Client: The target is a ferredoxin from the FCB group: MVVSGLTVQIDRSKCAGFKDCLGIAPGILDLGDDGIVRVIETEGVDREAFLEACSVCPVDVFVVLDEKGRQLIPR

The starting design is this antibody Fv: VH: QVQLQQSGAELVKPGASVKLSCKASGYTFTHSYMYWVKQRPGQGLEWIGEIDAGNDKTNFNEKFKSKATLTVDKSSSTAYMQLSSLTSEDSAVYYCTRLSYSSYWGQGTLVTVSA VL: DIQMTQSPASLSVSVGETVTITCRASENINNLLAWYQQKQGKSPQLLVYAASILADGVPSRFSGSGSGTQYSLKINSLQSEDFGSYYCQHYYGYTVTFGGGTKLEIK

The predicted pose of the binder on its target:
């Protein structure tokens, strides 16, 4: 999927449902009905906040690439 | 390494208030929630509520909404819980914690409410 | 609120035995369940999250299982350091509830 020009791959099967990433990017990430992280906003997103939120996941739920295909998350 | 250091034991009278502290180190304080948990002597664990250290947003167990107030001081990386209108039912150990993939709990603060 | 019913409330067992502790949630919690160990006078320690995933440093004699509303913690070949209290805890959505706990004592 694409979030403000970033290519985002989400492996929801790795998410254990903890809320640490949600606090960093409120309004961009939230819990779905299954209690697992999902993206709720893809346009007009603060890219720095989004990247920071994705980076705190210790189980690599998020893979984020820039517009040139370089991997930004995980580092 | 992550550490949560809680304030010392409190002996207080019924009807008073008490403010407990939890100083965090070893991680970015504003990027996480701080959770508070109650444990009465010989009894189980009870979730009180949580605060987002970055934006001060709180969620509470309904049982504790009128009992506990959660705040943070970002400059000192310290979370606070104030308990009001104390009764003997509030006598307990209170923990601060990060509920996540890793186990980070404070050492607990004993509050004793005694006439 | 989702209730967590934990059983048994206590067990008296010997070193080397295998123990199973159970938790029932009043609603589906989609495997968003953790298990904690608490030794007397100490803070709780995470054993299992997401129903079945061992936390770092937890011995492989511990295992979690279950789905939906029914969950279990199994301890194979109990060691002397395993005695203490155990709690399940759901973290489904924006609320957290602990089970009533299980006291595991030496026989």
């Amino acid at each position: 999927m694409v979030v403000s020009g970033l290519t985002v791959q989400i492996d929801r099967s790795k998410c254990a449902g903890f809320k640490d990433c949600l606090g960093i990017a409120p309004g961009i990430l939230d819990l779905g009905d299954d209690g697992i992280v999902r993206v709720i906003e893809t346009e007009g997103v603060d890219r720095e906040a989004f990247l920071e939120a994705c980076s705190v996941c210790p189980v690599d739920v998020f893979v984020v690439l820039d517009e040139k295909g370089r991997q930004l998350i995980p580092r | 390494q992550v550490q949560l250091q809680q304030s010392g034991a409190e002996l207080v009278k019924p009807g008073a208030s008490v403010k407990l502290s939890c100083k965090a180190s070893g991680y970015t304080f504003t990027h996480s929630y701080m959770y508070w948990v109650k444990q009465r002597p010989g009894q189980g664990l009870e979730w009180i509520g949580e605060i987002d250290a970055g934006n001060d947003k709180t969620n509470f167990n309904e049982k504790f909404k009128s009992k506990a107030t959660l705040t943070v001081d970002k400059s000192s990386s310290t979370a606070y819980m104030q308990l009001s209108s104390l009764t003997s039912e509030d006598s307990a150990v209170y923990y601060c914690t990060r509920l996540s993939y890793s186990s980070y709990w404070g050492q607990g603060t004993l509050v004793t409410v005694s006439a | 609120d989702i209730q967590m019913t934990q059983s048994p409330a206590s067990l008296s067992v010997s070193v080397g035995e295998t123990v199973t502790i159970t938790c029932r949630a009043s609603e589906n919690i989609n495997n968003l369940l953790a298990w904690y160990q608490q030794k007397q006078g100490k803070s709780p320690q995470l054993l299992v999250y997401a129903a079945s995933i061992l936390a770092d440093g937890v011995p492989s004699r511990f295992s979690g299982s279950g789905s939906g509303t029914q969950y279990s913690l199994k301890i194979n070949s109990l060691q002397s350091e395993d005695f203490g209290s155990y709690y399940c805890q759901h973290y489904y959505g924006y609320t957290v509830t602990f089970g009533g706990g299980t006291k595991l004592e030496i026989k």

Consultant: All the structures and binding changes discussed here are computed, and none has been measured.

Client: Numbering each chain sequentially, with HC for heavy and LC for light, what does HC Asp52Leu do?

Consultant: It ranks better than the start. In CDR-H2, the aspartate only grazes Gly23, in a target helix, whereas leucine rests against it. Glycine leaves the helix surface exposed, and a nonpolar side chain probably covers it more comfortably than a charged one. The gain comes despite the loss of a salt bridge between HC Arg98 and the target's Asp20. Leu52 is carried forward.

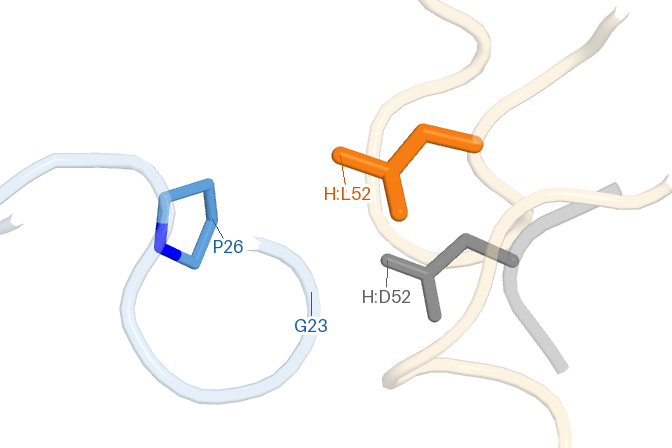
HC Asp52Leu near the target's Gly23 and Pro26, with the old side chain gray, the new one orange and target residues blue. In every panel, a dashed line is a polar contact in that particular model; only those that persist from model to model count as bonds in the text.

Client: What about HC Tyr35Arg?

Consultant: Predicted binding is weaker. This CDR-H1 tyrosine hydrogen-bonds to the target's Lys19. Arginine gives up that bond and puts a positive charge beside the positive lysine, so repulsion is a likely cause. Tyr35 stays.

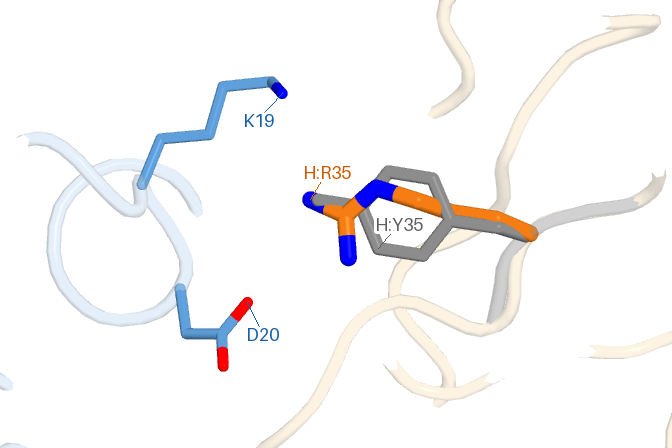
HC Tyr35Arg with the target's Lys19 and Asp20, the old binder overlaid on the new pose.

Client: How does the candidate with HC Ser103Asp/LC Thr95Ser fare?

Consultant: Predicted affinity rises. The positions lie in CDR-H3 and CDR-L3, and neither makes a lasting contact with the target before or after. The contacts don't explain the gain, and neither mutation can be credited alone. Both join Leu52 in the best design so far.

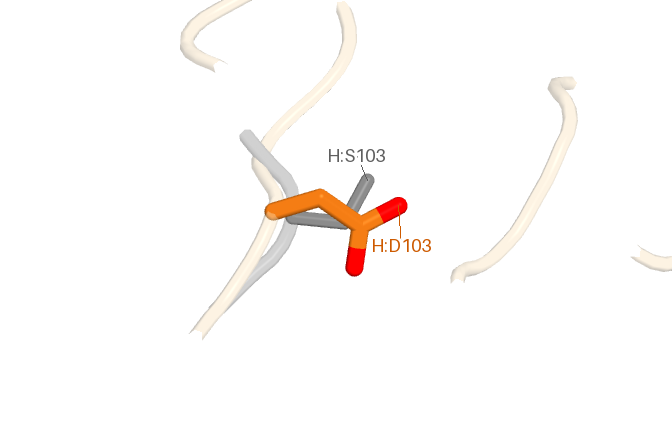
HC Ser103Asp, with no target residue near enough to show.

Client: And LC Tyr49Trp?

Consultant: That ranks far worse. The framework tyrosine lies against the target's Ala16 and Phe18. Tryptophan keeps those contacts and extends to Pro58 and Val59, while LC Leu32 picks up the target's Ile36. However, HC Tyr101 loses touch with Val59. The larger ring may intrude on space that Tyr101 fills well, so reaching more of the target need not mean a better fit. Tyr49 is retained.

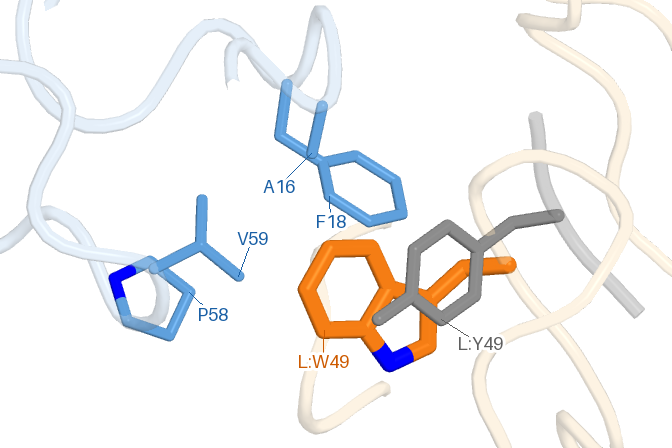
LC Tyr49Trp with the target's Ala16, Phe18, Pro58 and Val59.

Client: What happens with LC Asn30Arg?

Consultant: Predicted affinity falls. The CDR-L1 asparagine hydrogen-bonds to the backbone of the target's Asp34. Arginine might seem a natural partner for an acidic loop, but it only leans against Asp34, without a salt bridge. HC Leu52 also loses a contact it had with the target's Pro26. The short amide seems better placed to meet the backbone, and Asn30 stays.

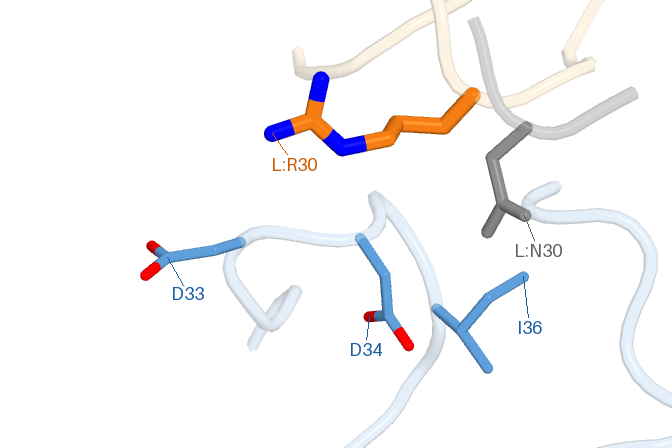
LC Asn30Arg with the target's Asp33, Asp34 and Ile36.

Client: What does LC Tyr92Leu do in that region?

Consultant: It ranks better than the best design so far. The CDR-L3 tyrosine hydrogen-bonds to the backbone of the target's Asp33 and lies across Asp34 and Gly35. Leucine only brushes these residues, so the contacts offer no clear reason for the gain. Perhaps the bulky ring carries a cost that its hydrogen bond doesn't repay. Leu92 is carried forward.

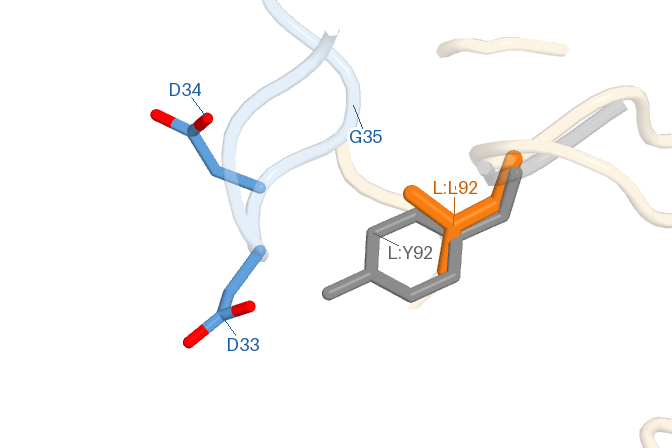
LC Tyr92Leu with the target's Asp33, Asp34 and Gly35.

Client: How about LC Ile29Val?

Consultant: The ranking is about the same. Neither side chain at this CDR-L1 position engages the target consistently. Nearby LC Leu32 gains a contact with the target's Gly17, to no evident benefit, so Ile29 remains.

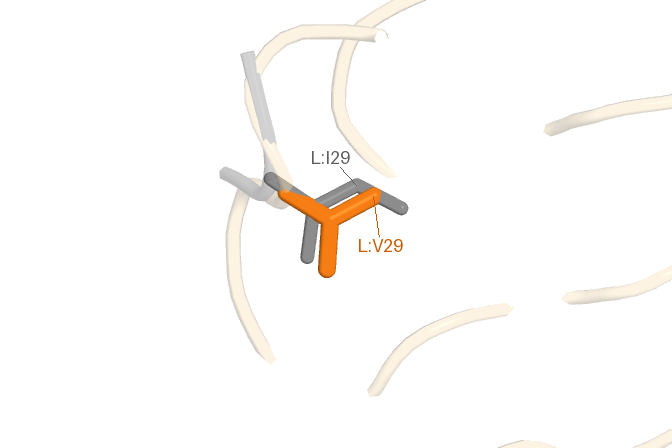
LC Ile29Val, with no target residue within drawing range.

Client: And HC Leu99Met?

Consultant: Predicted affinity holds roughly steady. In CDR-H3, leucine and methionine both just skim the target's Phe18. Exchanging similar nonpolar side chains at so marginal a contact plausibly changes little. The mutation is not adopted.

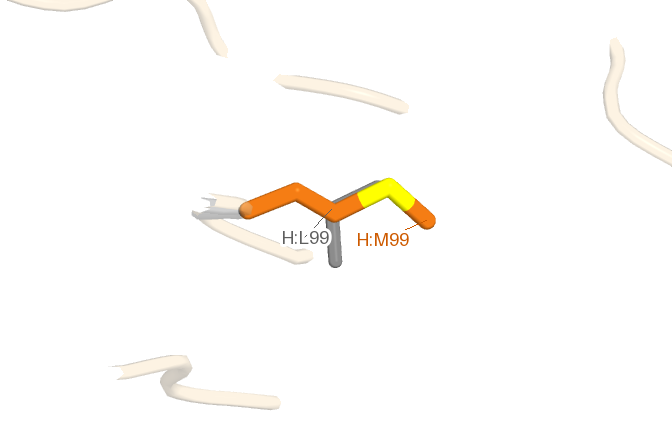
HC Leu99Met, with no target residue close enough to appear.

Client: What comes of HC Asp56Gly?

Consultant: Predicted binding is essentially unchanged. This CDR-H2 position has no persistent target contact as either residue, which may be why removing the side chain and its charge matters so little. Asp56 is kept.

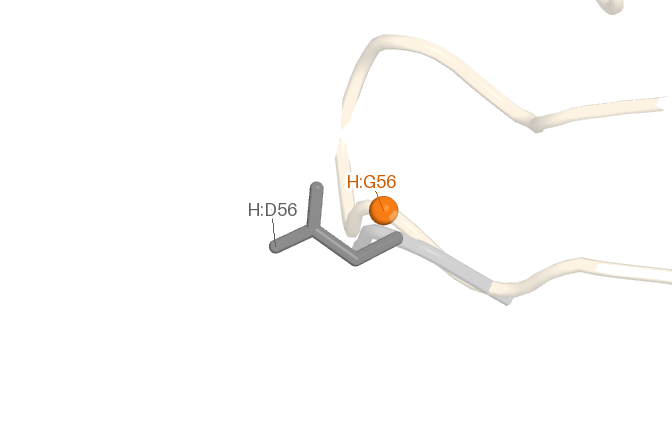
HC Asp56Gly, with no target residue near enough to draw.

Client: And next door, HC Asn55Ser?

Consultant: This candidate ranks worse. Asparagine lightly touches the target's Pro26, and the shorter serine has no stable contact. The lost reach may matter, though such a faint contact is a thin explanation. Asn55 stays.

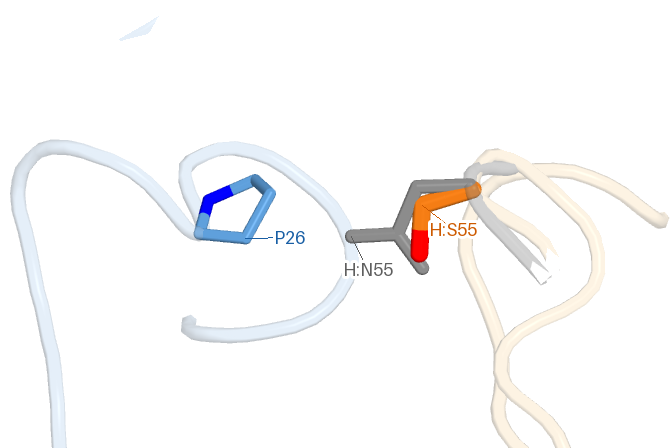
HC Asn55Ser with the target's Pro26.

Client: What about HC Leu99Met/Ser102Lys?

Consultant: The pair ranks about level with the best design so far. Methionine again only grazes the target's Phe18, and position 102, also in CDR-H3, stays clear of the target as serine or lysine. The added positive charge finds no partner there, acidic as the target is. Neither mutation is kept.

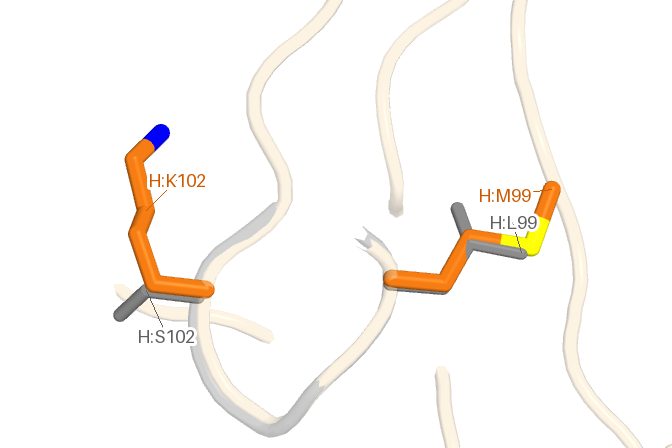
HC Leu99Met/Ser102Lys, with no target residue in drawing range.

Client: How does HC Glu50Pro come out?

Consultant: Predicted binding is far weaker. The CDR-H2 glutamate forms a salt bridge with the target's Lys19. With proline, the complex cannot be modelled with confidence, so its contacts are uncertain. Proline cannot supply the charge and may also distort the local backbone, and either could account for the drop. Glu50 is retained.

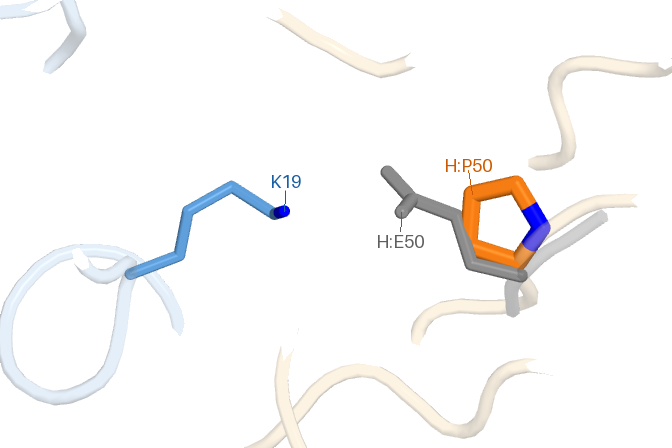
HC Glu50Pro with the target's Lys19, the variant overlaid on the earlier design's pose.

Client: What is the effect of HC Tyr101Trp?

Consultant: Predicted affinity falls. This CDR-H3 tyrosine nestles among the target's Ala16, Phe18, Asp20, Pro58 and Val59. Tryptophan trades Ala16 and Val59 for Val56, while LC Leu32 gains the target's Gly17. The broader ring appears to fit this site less well, so Tyr101 stays.

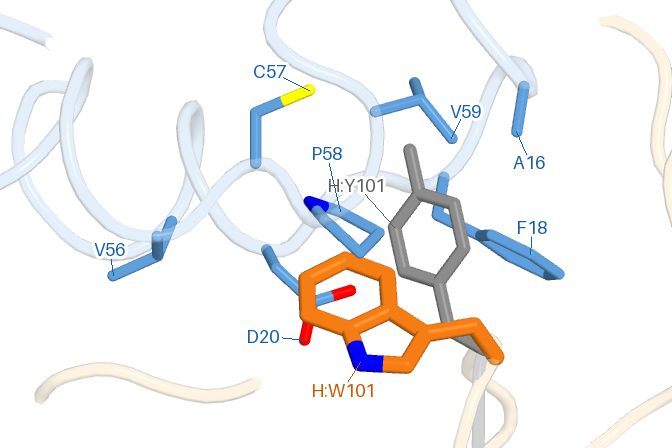
HC Tyr101Trp with the target's Ala16, Phe18, Asp20, Val56, Cys57, Pro58 and Val59.

Client: And HC Asp56Gly/Ser102Lys?

Consultant: There is no appreciable change in rank. Neither position holds a contact with the target before or after. Together the mutations make the binder more positive, but charge away from the contact surface seems to earn nothing here. Both are set aside.

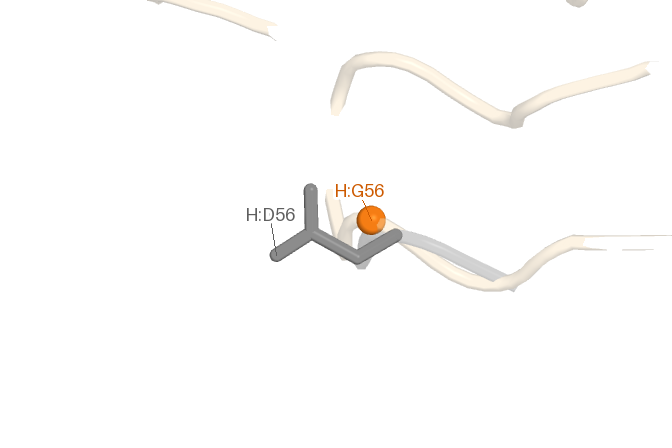
HC Asp56Gly, with no target residue close enough to show.

Client: What about HC His31Arg/LC Leu32Phe?

Consultant: The combination ranks worse. In CDR-H1, arginine keeps histidine's contact with the target's Ile24 and adds a salt bridge to Glu52. In CDR-L1, phenylalanine keeps leucine's contact with the target's Gly35 and spreads to Ala16, Gly17 and Ile36. These added contacts don't explain the decline. Crowding by the ring is possible, as is a cost of confining the arginine, but neither mutation is tried alone. Neither is carried forward.

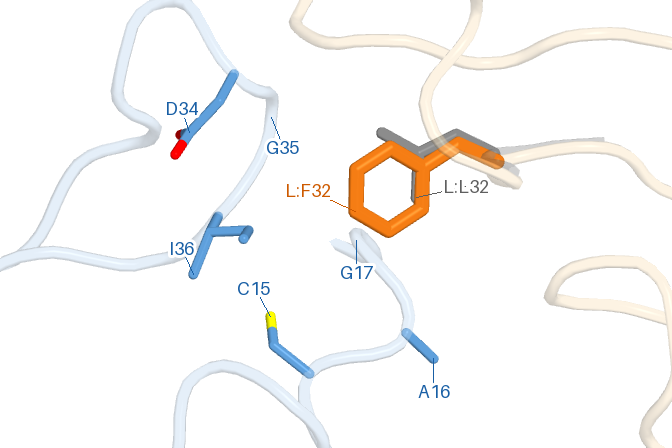
LC Leu32Phe with the target's Cys15, Ala16, Gly17, Asp34, Gly35 and Ile36.

Client: Which design is best overall?

Consultant: The one carrying HC Asp52Leu/Ser103Asp and LC Tyr92Leu/Thr95Ser. It ranks far better than the start, with moderate confidence in its predicted interface.

Its sequence is: VH: QVQLQQSGAELVKPGASVKLSCKASGYTFTHSYMYWVKQRPGQGLEWIGEILAGNDKTNFNEKFKSKATLTVDKSSSTAYMQLSSLTSEDSAVYYCTRLSYSDYWGQGTLVTVSA VL: DIQMTQSPASLSVSVGETVTITCRASENINNLLAWYQQKQGKSPQLLVYAASILADGVPSRFSGSGSGTQYSLKINSLQSEDFGSYYCQHYLGYSVTFGGGTKLEIK

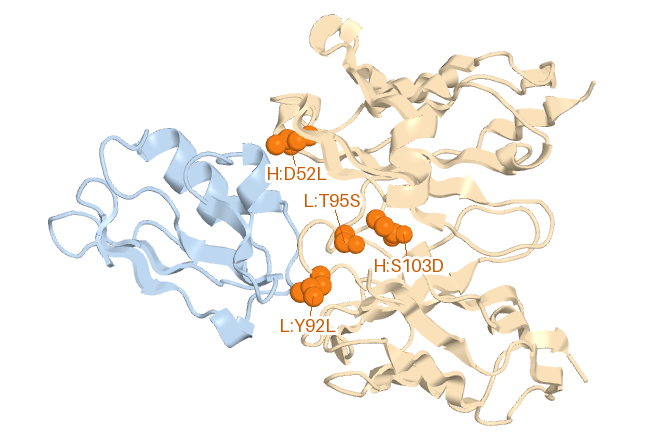
The whole final complex, with the target pale blue, the binder pale orange and side chains that differ from the start as orange spheres.

Client: So what does this target want from a binder?

Consultant: The predictions favor surrounding the target's loop from Ala16 to Lys19 with well-fitted aromatic rings and matched polar groups. Lys19 takes an acid at HC 50, a neutral hydrogen-bonding partner at HC 35, and the rings of HC Tyr33 and LC Tyr94. Ala16 and Phe18 meet HC Tyr101, LC Tyr49 and LC Tyr91, and tyrosine is preferred to tryptophan at the first two.

Around that core, the predictions favor nonpolar leucine at HC 52 over the target's Gly23 and Pro26, with asparagine at HC 55. By the acidic loop, they favor LC Asn30 bonding to the Asp34 backbone, and leucine over tyrosine at LC 92. The modelled interface also keeps hydrogen bonds from HC Ser100 to Asp20 and from LC Tyr94 to Asp30, though neither is probed by mutation.

They argue against a positive charge beside Lys19, proline in place of its acidic partner, and larger rings around Phe18. Extra contacts or added positive charge alone are no reliable route to stronger predicted binding.